The target was the ribosomal silencing factor RsfS from Gammaproteobacteria.

Target sequence: MQIDALKTLVIEALEDVKANDITMLDVSRLTSVTDWMVVASGTSSRHISALANSVITAAKENGVPPLGVEGENGADWVLVDLGDLVVHLMLPQTRELYDLERLWADLPTDSTDVGAGECAEDGAEEVGEEVKA

Starting antibody Fv, with heavy (HC) and light (LC) chains each numbered sequentially: VH: QVQLVQSGAEVKKPGASVKVSCKASGYTFTNSLFHWVRQAPGQGLEWMGRIMVMLGLIKYAPRLQDRVTMTRDTSTSTVYMELSSLRSEDTAVYYCARLLLAYPELLYWGQGTTVTVSS VL: DVVMTQSPLSLPVTLGQPASISCKSSQSVLLSYGLNALNWFQQRPGQSPRRLIYEASNRDSGVPDRFSGSGSGTDFTLKISRVEAEDVGVYYCMQSLQIPETFGQGTRLEIK

Modelled complex:
Amino acid sequence: MQIDALKTLVIEALEDVKANDITMLDVSRLTSVTDWMVVASGTSSRHISALANSVITAAKENGVPPLGVEGENGADWVLVDLGDLVVHLMLPQTRELYDLERLWADLPTDSTDVGAGECAEDGAEEVGEEVKA
Amino acid sequence: QVQLVQSGAEVKKPGASVKVSCKASGYTFTNSLFHWVRQAPGQGLEWMGRIMVMLGLIKYAPRLQDRVTMTRDTSTSTVYMELSSLRSEDTAVYYCARLLLAYPELLYWGQGTTVTVSS
Amino acid sequence: DVVMTQSPLSLPVTLGQPASISCKSSQSVLLSYGLNALNWFQQRPGQSPRRLIYEASNRDSGVPDRFSGSGSGTDFTLKISRVEAEDVGVYYCMQSLQIPETFGQGTRLEIK
Repeated sequence: MQIDALKTLVIEALEDVKANDITMLDVSRLTSVTDWMVVASGTSSRHISALANSVITAAKENGVPPLGVEGENGADWVLVDLGDLVVHLMLPQTRELYDLERLWADLPTDSTDVGAGECAEDGAEEVGEEVKA
Repeated sequence: QVQLVQSGAEVKKPGASVKVSCKASGYTFTNSLFHWVRQAPGQGLEWMGRIMVMLGLIKYAPRLQDRVTMTRDTSTSTVYMELSSLRSEDTAVYYCARLLLAYPELLYWGQGTTVTVSS
Repeated sequence: DVVMTQSPLSLPVTLGQPASISCKSSQSVLLSYGLNALNWFQQRPGQSPRRLIYEASNRDSGVPDRFSGSGSGTDFTLKISRVEAEDVGVYYCMQSLQIPETFGQGTRLEIK
């Protein structure tokens, strides 16, 4: 599956289960492990489990079975590895402790929130690198 | 089984460098955050920095940032800490600690690496 | 840097009795949603450190329930409800909110 299709698939699976604060980051210049990271929040461990299951199911149905999943069942942080894209599902407080305010602040690229609403910007919305320097 | 195995003890002269390794097993290596902590003889603990393995994102303690380098090698599941321009006050036991991102209740420690800096 | 101040620095305790260690931070370590970036560690003689408590009050896996953490903002307490011989060691609090992450000076717990 092409990366743009995989990104869309993941976002739709997360939106179907009403994920909060979906952020997509282009990390291809920072690491060889993956090309994209998607970060999203759930309101509870159960909601995070439902989000993970939605992503896993959608990926499998489209021929991209996960390479690995960590944190299933009751975790505050679930990681779903889809190869070229890794999904991070977190509680808001866990995300604040380990998120851009602490770990992600060193990323050389700006994040673009998806599902945040107001910024109905054209195709310039991006995760990771910000076009405007 | 999760283990963190550090490289062996080192004796160095002032001005030299030391590189300590920390090899991890168990769980997905790239889903980890590693801390480096040192303890001078008879003293408390000092945080040196941390590295998020997947992205290679690093935060150093500001007092050490000009002399410390942290790296990782995903092919060998190993993190490294290199301290340059060694001084006698760098004599300490150096620990790596592994936080599993998906399991916040699990923090694993290496056995420690003694580095002695003497002229 | 956030300064972590522990008291007492030396804590002789009779076996089976409770123990309490105070930790105060020079700045608040409280995040949104009530999360405190405050950790407690134990170091037994000759061993690597071991985390007991994360987020001020959550026990690490395998930590006995006689250990408990409490507090918020700048004032924190580690309690041991009934001290056992294996509890001998040095206890450190540590904040993980701001860089550099910082430890308290340590509290040496010994059996009388």

All structures and effects on binding were computed predictions, not measurements.

The first variant combined HC p.Leu57Val, HC p.Leu99Ile and LC p.Leu31Phe, and predicted binding was much weaker than for the starting design. HC Leu57 had rested against target Leu103 and Trp104, whereas the shorter valine reached only Leu103. HC Ile99 all but lost the leucine's contact with target Tyr98. LC Phe31 still lay against target Glu96 and Leu97, although the antibody shifted. These modest changes did not explain so large a drop. The starting design remained the current lead.

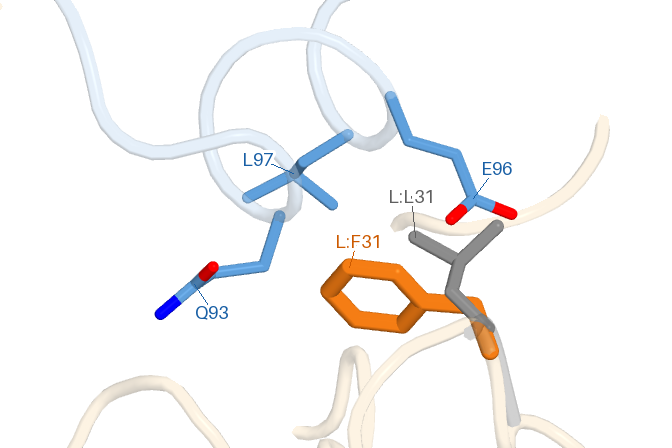
LC p.Leu31Phe, with the old side chain in gray, the new one in orange and target Gln93, Glu96 and Leu97 in blue. Throughout, dashed lines are the polar contacts of just the one model drawn; a bond that most other predictions lack is treated as absent in the text.

Pairing HC p.Leu55Gln with LC p.Leu31Lys made predicted binding far weaker. HC Leu55, in CDR-H2, had nestled among target Val27, Thr31, Met37 and Trp104, while LC Leu31, in CDR-L1, had covered target Glu96 and Leu97. The variant could not be placed reliably on the target. Polar side chains plausibly suited these largely nonpolar contacts poorly.

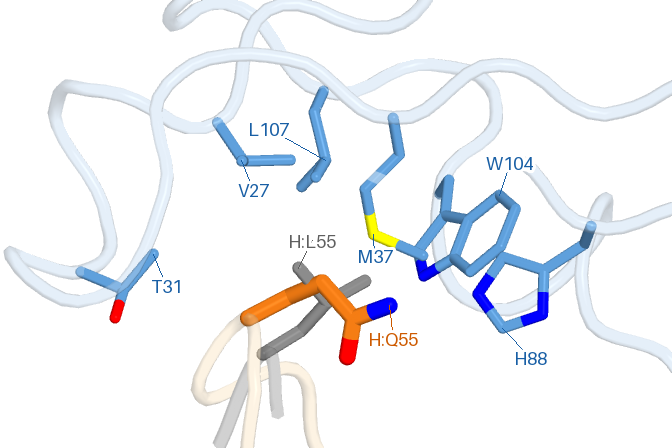
HC p.Leu55Gln among target Val27, Thr31, Met37 and Trp104.

With HC p.Met54His and HC p.Ala102Val, predicted binding was again much weaker. HC Met54 had leaned on target Val33 and Val86 and formed a backbone hydrogen bond with target Thr31, and HC Ala102 had sat against target Glu70. No dependable model of the complex emerged. Polar histidine may have been a poor substitute for methionine beside the valines, though the swaps were not separated.

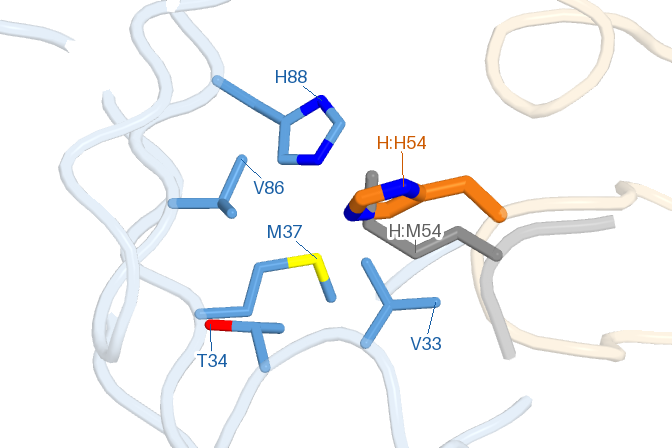
HC p.Met54His near target Val33, Thr34, Met37 and Val86.

A variant carrying HC p.Tyr27Asp, HC p.Thr28Ser and LC p.Tyr33Val had weaker predicted binding. In CDR-H1, HC Asp27 lost the tyrosine's faint contact with target Glu70, and HC Ser28 kept a side-chain hydrogen bond to that glutamate but not the backbone one. LC Val33 still met target Gln93 but fell short of Pro92, which the tyrosine had covered. As the antibody moved, HC Met54 also left target Val86.

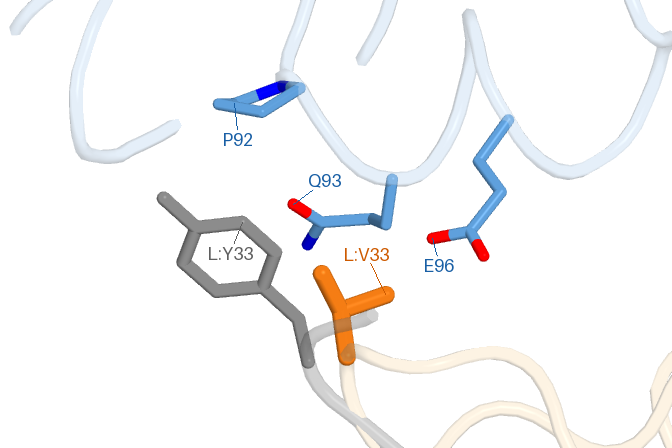
LC p.Tyr33Val beside target Pro92, Gln93 and Glu96.

The neighbouring swaps LC p.Ser32Tyr and LC p.Tyr33Ser left predicted binding about the same. LC Tyr32 retained the backbone hydrogen bond to target Glu96 but lost the side-chain one. LC Ser33 gave up target Pro92, stayed against Gln93 and formed its own hydrogen bonds to Glu96. Gains and losses apparently balanced, and neither swap was kept.

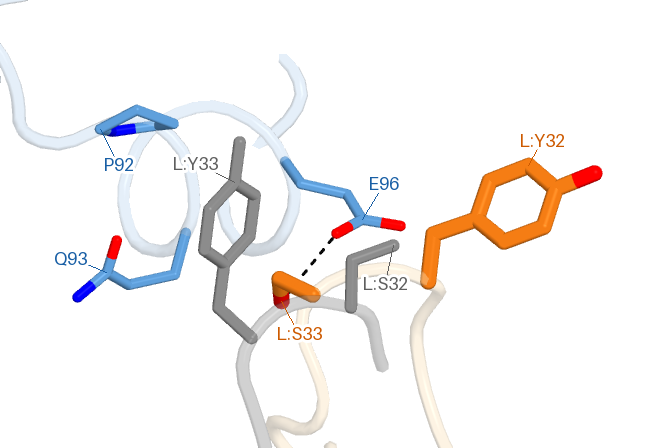
LC p.Ser32Tyr and LC p.Tyr33Ser with target Pro92, Gln93 and Glu96.

Combining HC p.Asn31Tyr, HC p.Lys59His and LC p.Leu31Arg gave far weaker predicted binding. HC Asn31 had hydrogen-bonded to target Glu70 and touched Leu79, while HC Lys59 had no stable contact. The new complex was too uncertain to read. As with the earlier lysine, a charge at LC position 31 may have disrupted the packing against target Leu97, but its effect was not isolated.

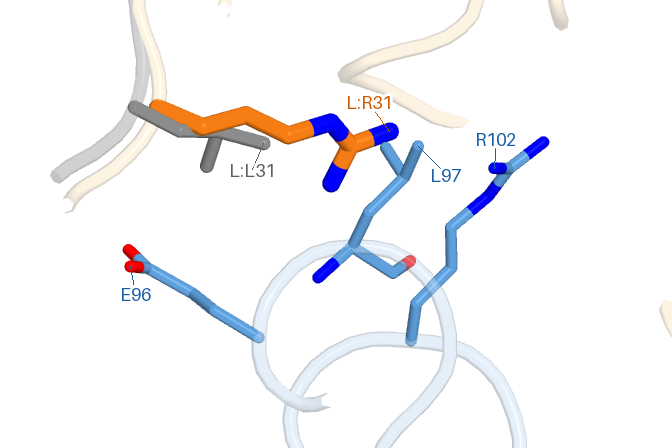
LC p.Leu31Arg, overlaid on the earlier design's pose, with target Glu96, Leu97 and Arg102.

For HC p.His35Val with HC p.Tyr103Ser, predicted binding was essentially unchanged. HC position 35 made no lasting contact in either form. HC Tyr103, in CDR-H3, had lain over target Glu70 and Gly71 and hydrogen-bonded to the Gly71 backbone, whereas serine only grazed Gly71. HC Thr28 and HC Asn31 also lost their hydrogen bonds to target Glu70. New packing of HC Tyr27 against target Glu70 and HC Ala102 against target Trp77 may have compensated. The current lead stayed as it was.

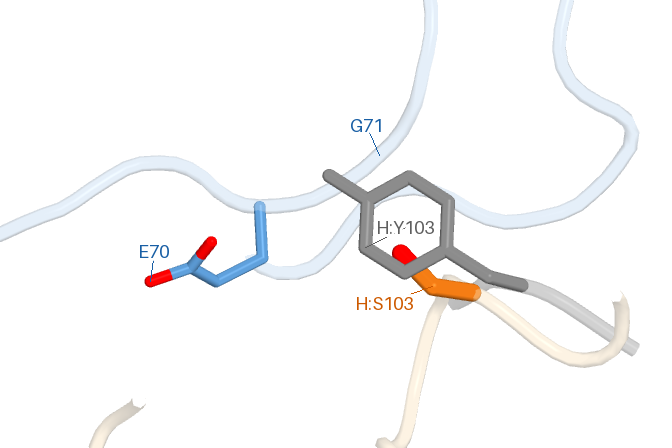
HC p.Tyr103Ser next to target Glu70 and Gly71.

HC p.Tyr27Asn and HC p.Leu55His together weakened predicted binding. HC Asn27 made no lasting contact. HC His55 kept target Met37 and hydrogen-bonded to His88, but gave up Val27, Thr31 and Trp104. HC Thr28 also lost its bonds to target Glu70, and HC Thr30 left target Val33. The new hydrogen bond seemingly could not offset these losses.

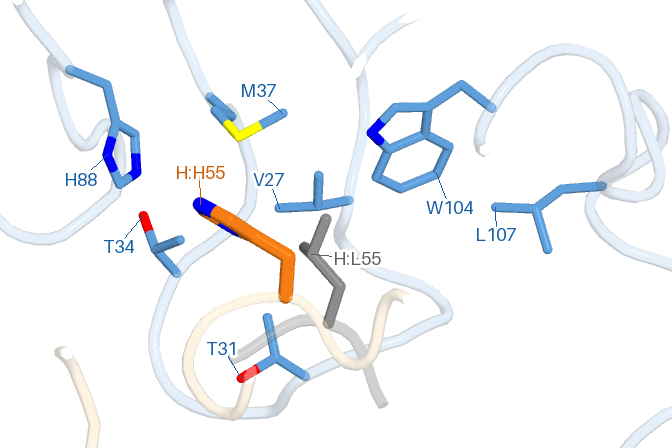
HC p.Leu55His among target Val27, Thr31, Met37, His88 and Trp104.

When HC p.Leu57Asp was joined by LC p.Ser96Ile, predicted binding was stronger. HC Asp57 kept target Leu103 but lost Trp104, as valine had. In CDR-L3, LC Ser96 had only brushed target Leu97, whereas isoleucine settled against it. That added hydrophobic contact was the likelier source of the gain, though neither swap was tested alone. This variant became the current lead.

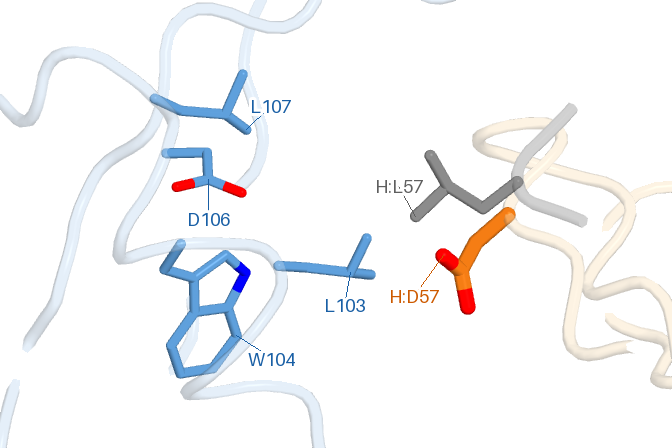
HC p.Leu57Asp near target Leu103, Trp104, Asp106 and Leu107.

Adding HC p.Asn31Tyr and HC p.Pro104Ile made predicted binding stronger than for the current lead. HC Tyr31 preserved the asparagine's packing against target Glu70 and Leu79 and extended to Asp81, hydrogen-bonding there instead of to Glu70. HC Ile104 met target Trp77 and Tyr98, where proline had made no stable contact. The broader coverage apparently outweighed the loss of the bonds from HC Thr28 to target Glu70. It also suggested that the tyrosine had not by itself caused the earlier large drop. Both swaps were carried forward.

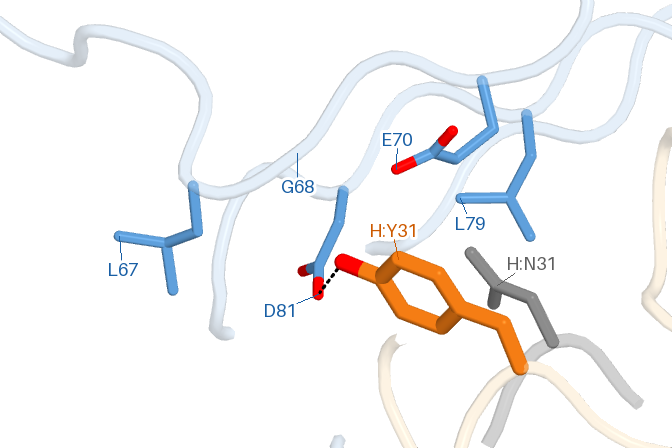
HC p.Asn31Tyr with target Glu70, Leu79 and Asp81.

The next variant introduced HC p.Ala102Pro, the reversion HC p.Ile104Pro and LC p.Tyr33His, and was predicted to bind more strongly. HC Pro102 retained the alanine's contacts with target Glu70 and Trp77 and added Val78 and Leu79, so its ring probably fitted this strand more fully. HC Pro104 released target Trp77 but stayed on Tyr98. LC His33 still covered target Pro92 and Gln93 and added a side-chain hydrogen bond to Glu96. The contributions could not be separated, and all three swaps entered the current lead.

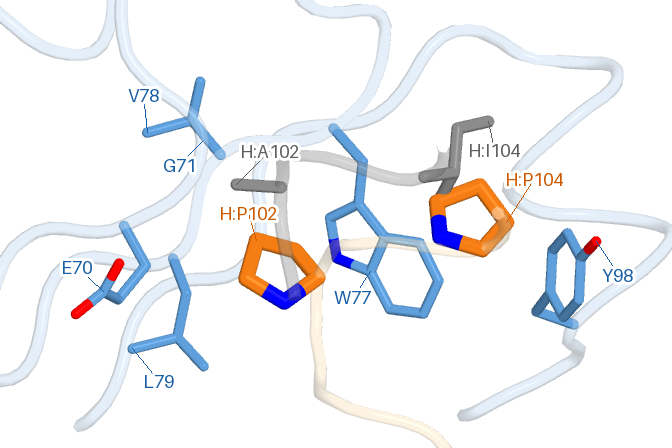
HC p.Ala102Pro and HC p.Ile104Pro with target Glu70, Trp77, Val78, Leu79 and Tyr98.

With HC p.Met54Ile, HC p.Gly56Lys and LC p.Ile99Glu, predicted binding became weaker. HC Ile54 held on to target Thr31, Val33 and Thr34 but no longer reached Val86. HC Lys56, replacing a glycine without stable contacts, merely skimmed target Leu30 and Glu121. LC Glu99 turned a marginal contact with target Arg102 into a salt bridge, which perhaps did not repay the lost packing. The swaps were discarded.

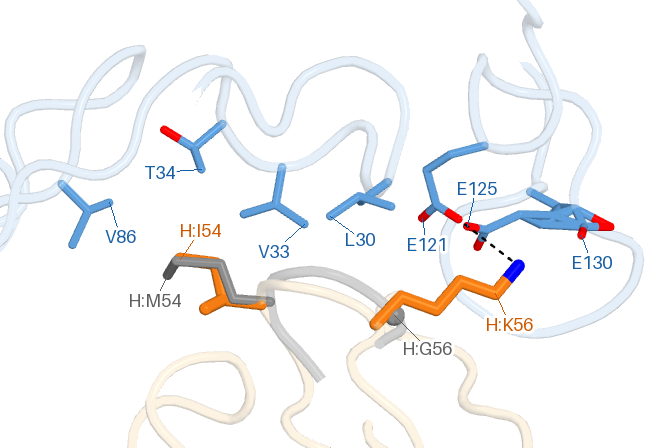
HC p.Met54Ile and HC p.Gly56Lys near target Leu30, Val33, Thr34, Val86 and Glu121.

LC p.Glu55Leu plus LC p.Ile99Asp also gave weaker predicted binding. In the current lead, LC Glu55 of CDR-L2 lay against target Leu97 and hydrogen-bonded to Tyr98. Leucine could not form that bond and scarcely reached Leu97, while LC Asp99 lost the faint contact with target Arg102. HC Pro104 also left target Tyr98, and LC His33 lost its bonds to target Glu96, suggesting a looser hold along this helix.

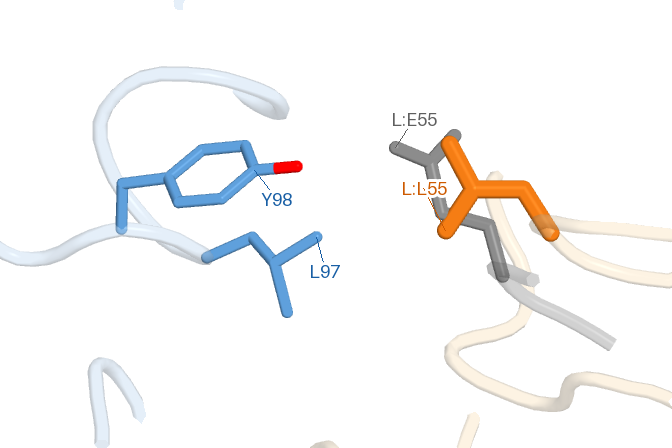
LC p.Glu55Leu beside target Leu97 and Tyr98.

After HC p.Tyr31Ala and HC p.Leu55Arg, predicted binding was far weaker. No reliable placement was obtained. Alanine was presumably too small to replace the tyrosine across target Glu70, Leu79 and Asp81, and arginine brought a charge where leucine had met nonpolar target Val27 and Met37. Either or both could have been responsible.

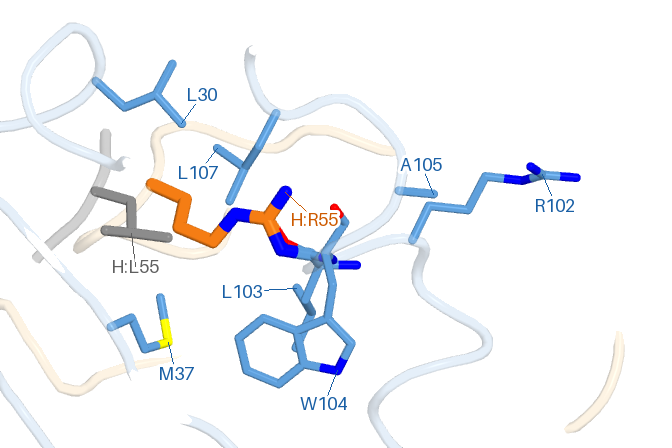
HC p.Leu55Arg with target Leu30, Met37, Arg102, Leu103 and Trp104.

HC p.Tyr31His combined with LC p.Ser32Tyr led to weaker predicted binding. HC His31 kept target Leu79 and the hydrogen bond to Asp81, but traded Glu70 for Val86. LC Tyr32 lost the serine's hydrogen bonds to target Glu96. In the shifted complex, HC Met54 parted from target Thr31 and Val86 and moved onto Met37. The losses probably exceeded the gains, and the current lead stood.

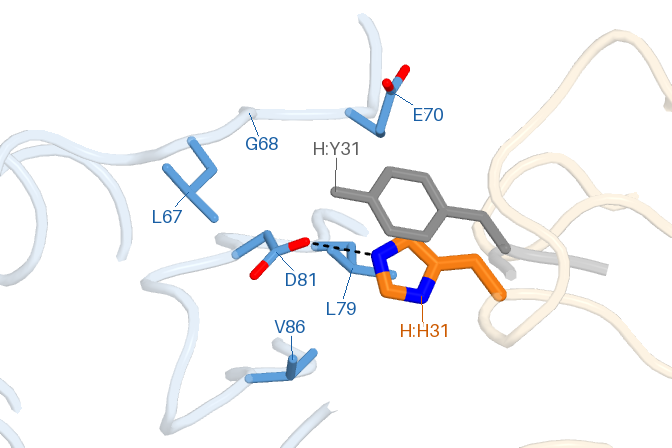
HC p.Tyr31His near target Glu70, Leu79, Asp81 and Val86.

The best design carried HC p.Asn31Tyr, HC p.Leu57Asp, HC p.Ala102Pro, LC p.Tyr33His and LC p.Ser96Ile. Its interface was modelled with confidence, and its predicted binding was far stronger than that of the starting design.

Final sequence: VH: QVQLVQSGAEVKKPGASVKVSCKASGYTFTYSLFHWVRQAPGQGLEWMGRIMVMLGDIKYAPRLQDRVTMTRDTSTSTVYMELSSLRSEDTAVYYCARLLLPYPELLYWGQGTTVTVSS VL: DVVMTQSPLSLPVTLGQPASISCKSSQSVLLSHGLNALNWFQQRPGQSPRRLIYEASNRDSGVPDRFSGSGSGTDFTLKISRVEAEDVGVYYCMQILQIPETFGQGTRLEIK

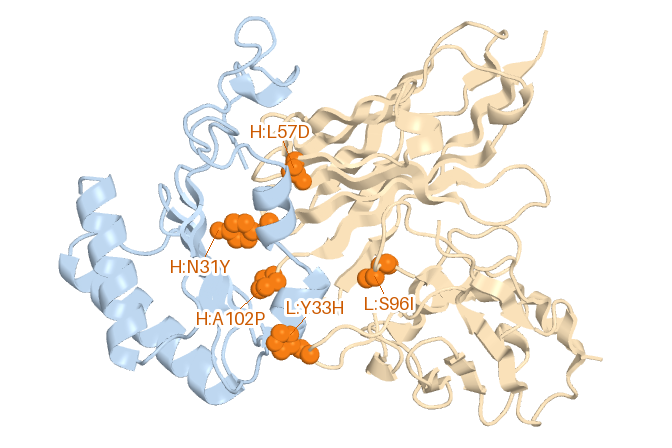
The whole final complex, with the target in pale blue, the antibody in pale orange and the side chains that differ from the start as orange spheres.

Overall, the predictions favored close packing supported by hydrogen bonds to the target's acidic residues, though every lesson was inferred from combined swaps. Around target Glu70, Trp77, Leu79 and Asp81, they favored tyrosine at HC 31 and proline at HC 102, flanked by HC Leu101 and the more replaceable HC Tyr103. The nonpolar patch of target Val27, Val33, Met37 and Val86 was best served by long, flexible HC Met54 and hydrophobic HC Leu55. Along the target helix from Pro92 to Tyr98, the preference was for aliphatic LC Leu31, Leu35 and Ile96 against target Leu97, hydrogen-bond donors LC Ser32 and His33 toward target Glu96, and an acceptor, LC Glu55, for target Tyr98. The predictions disfavored variants with polar or charged side chains at HC 54, HC 55 or LC 31, or with alanine at HC 31, and a new hydrogen bond or salt bridge did not guarantee a gain when existing packing was lost.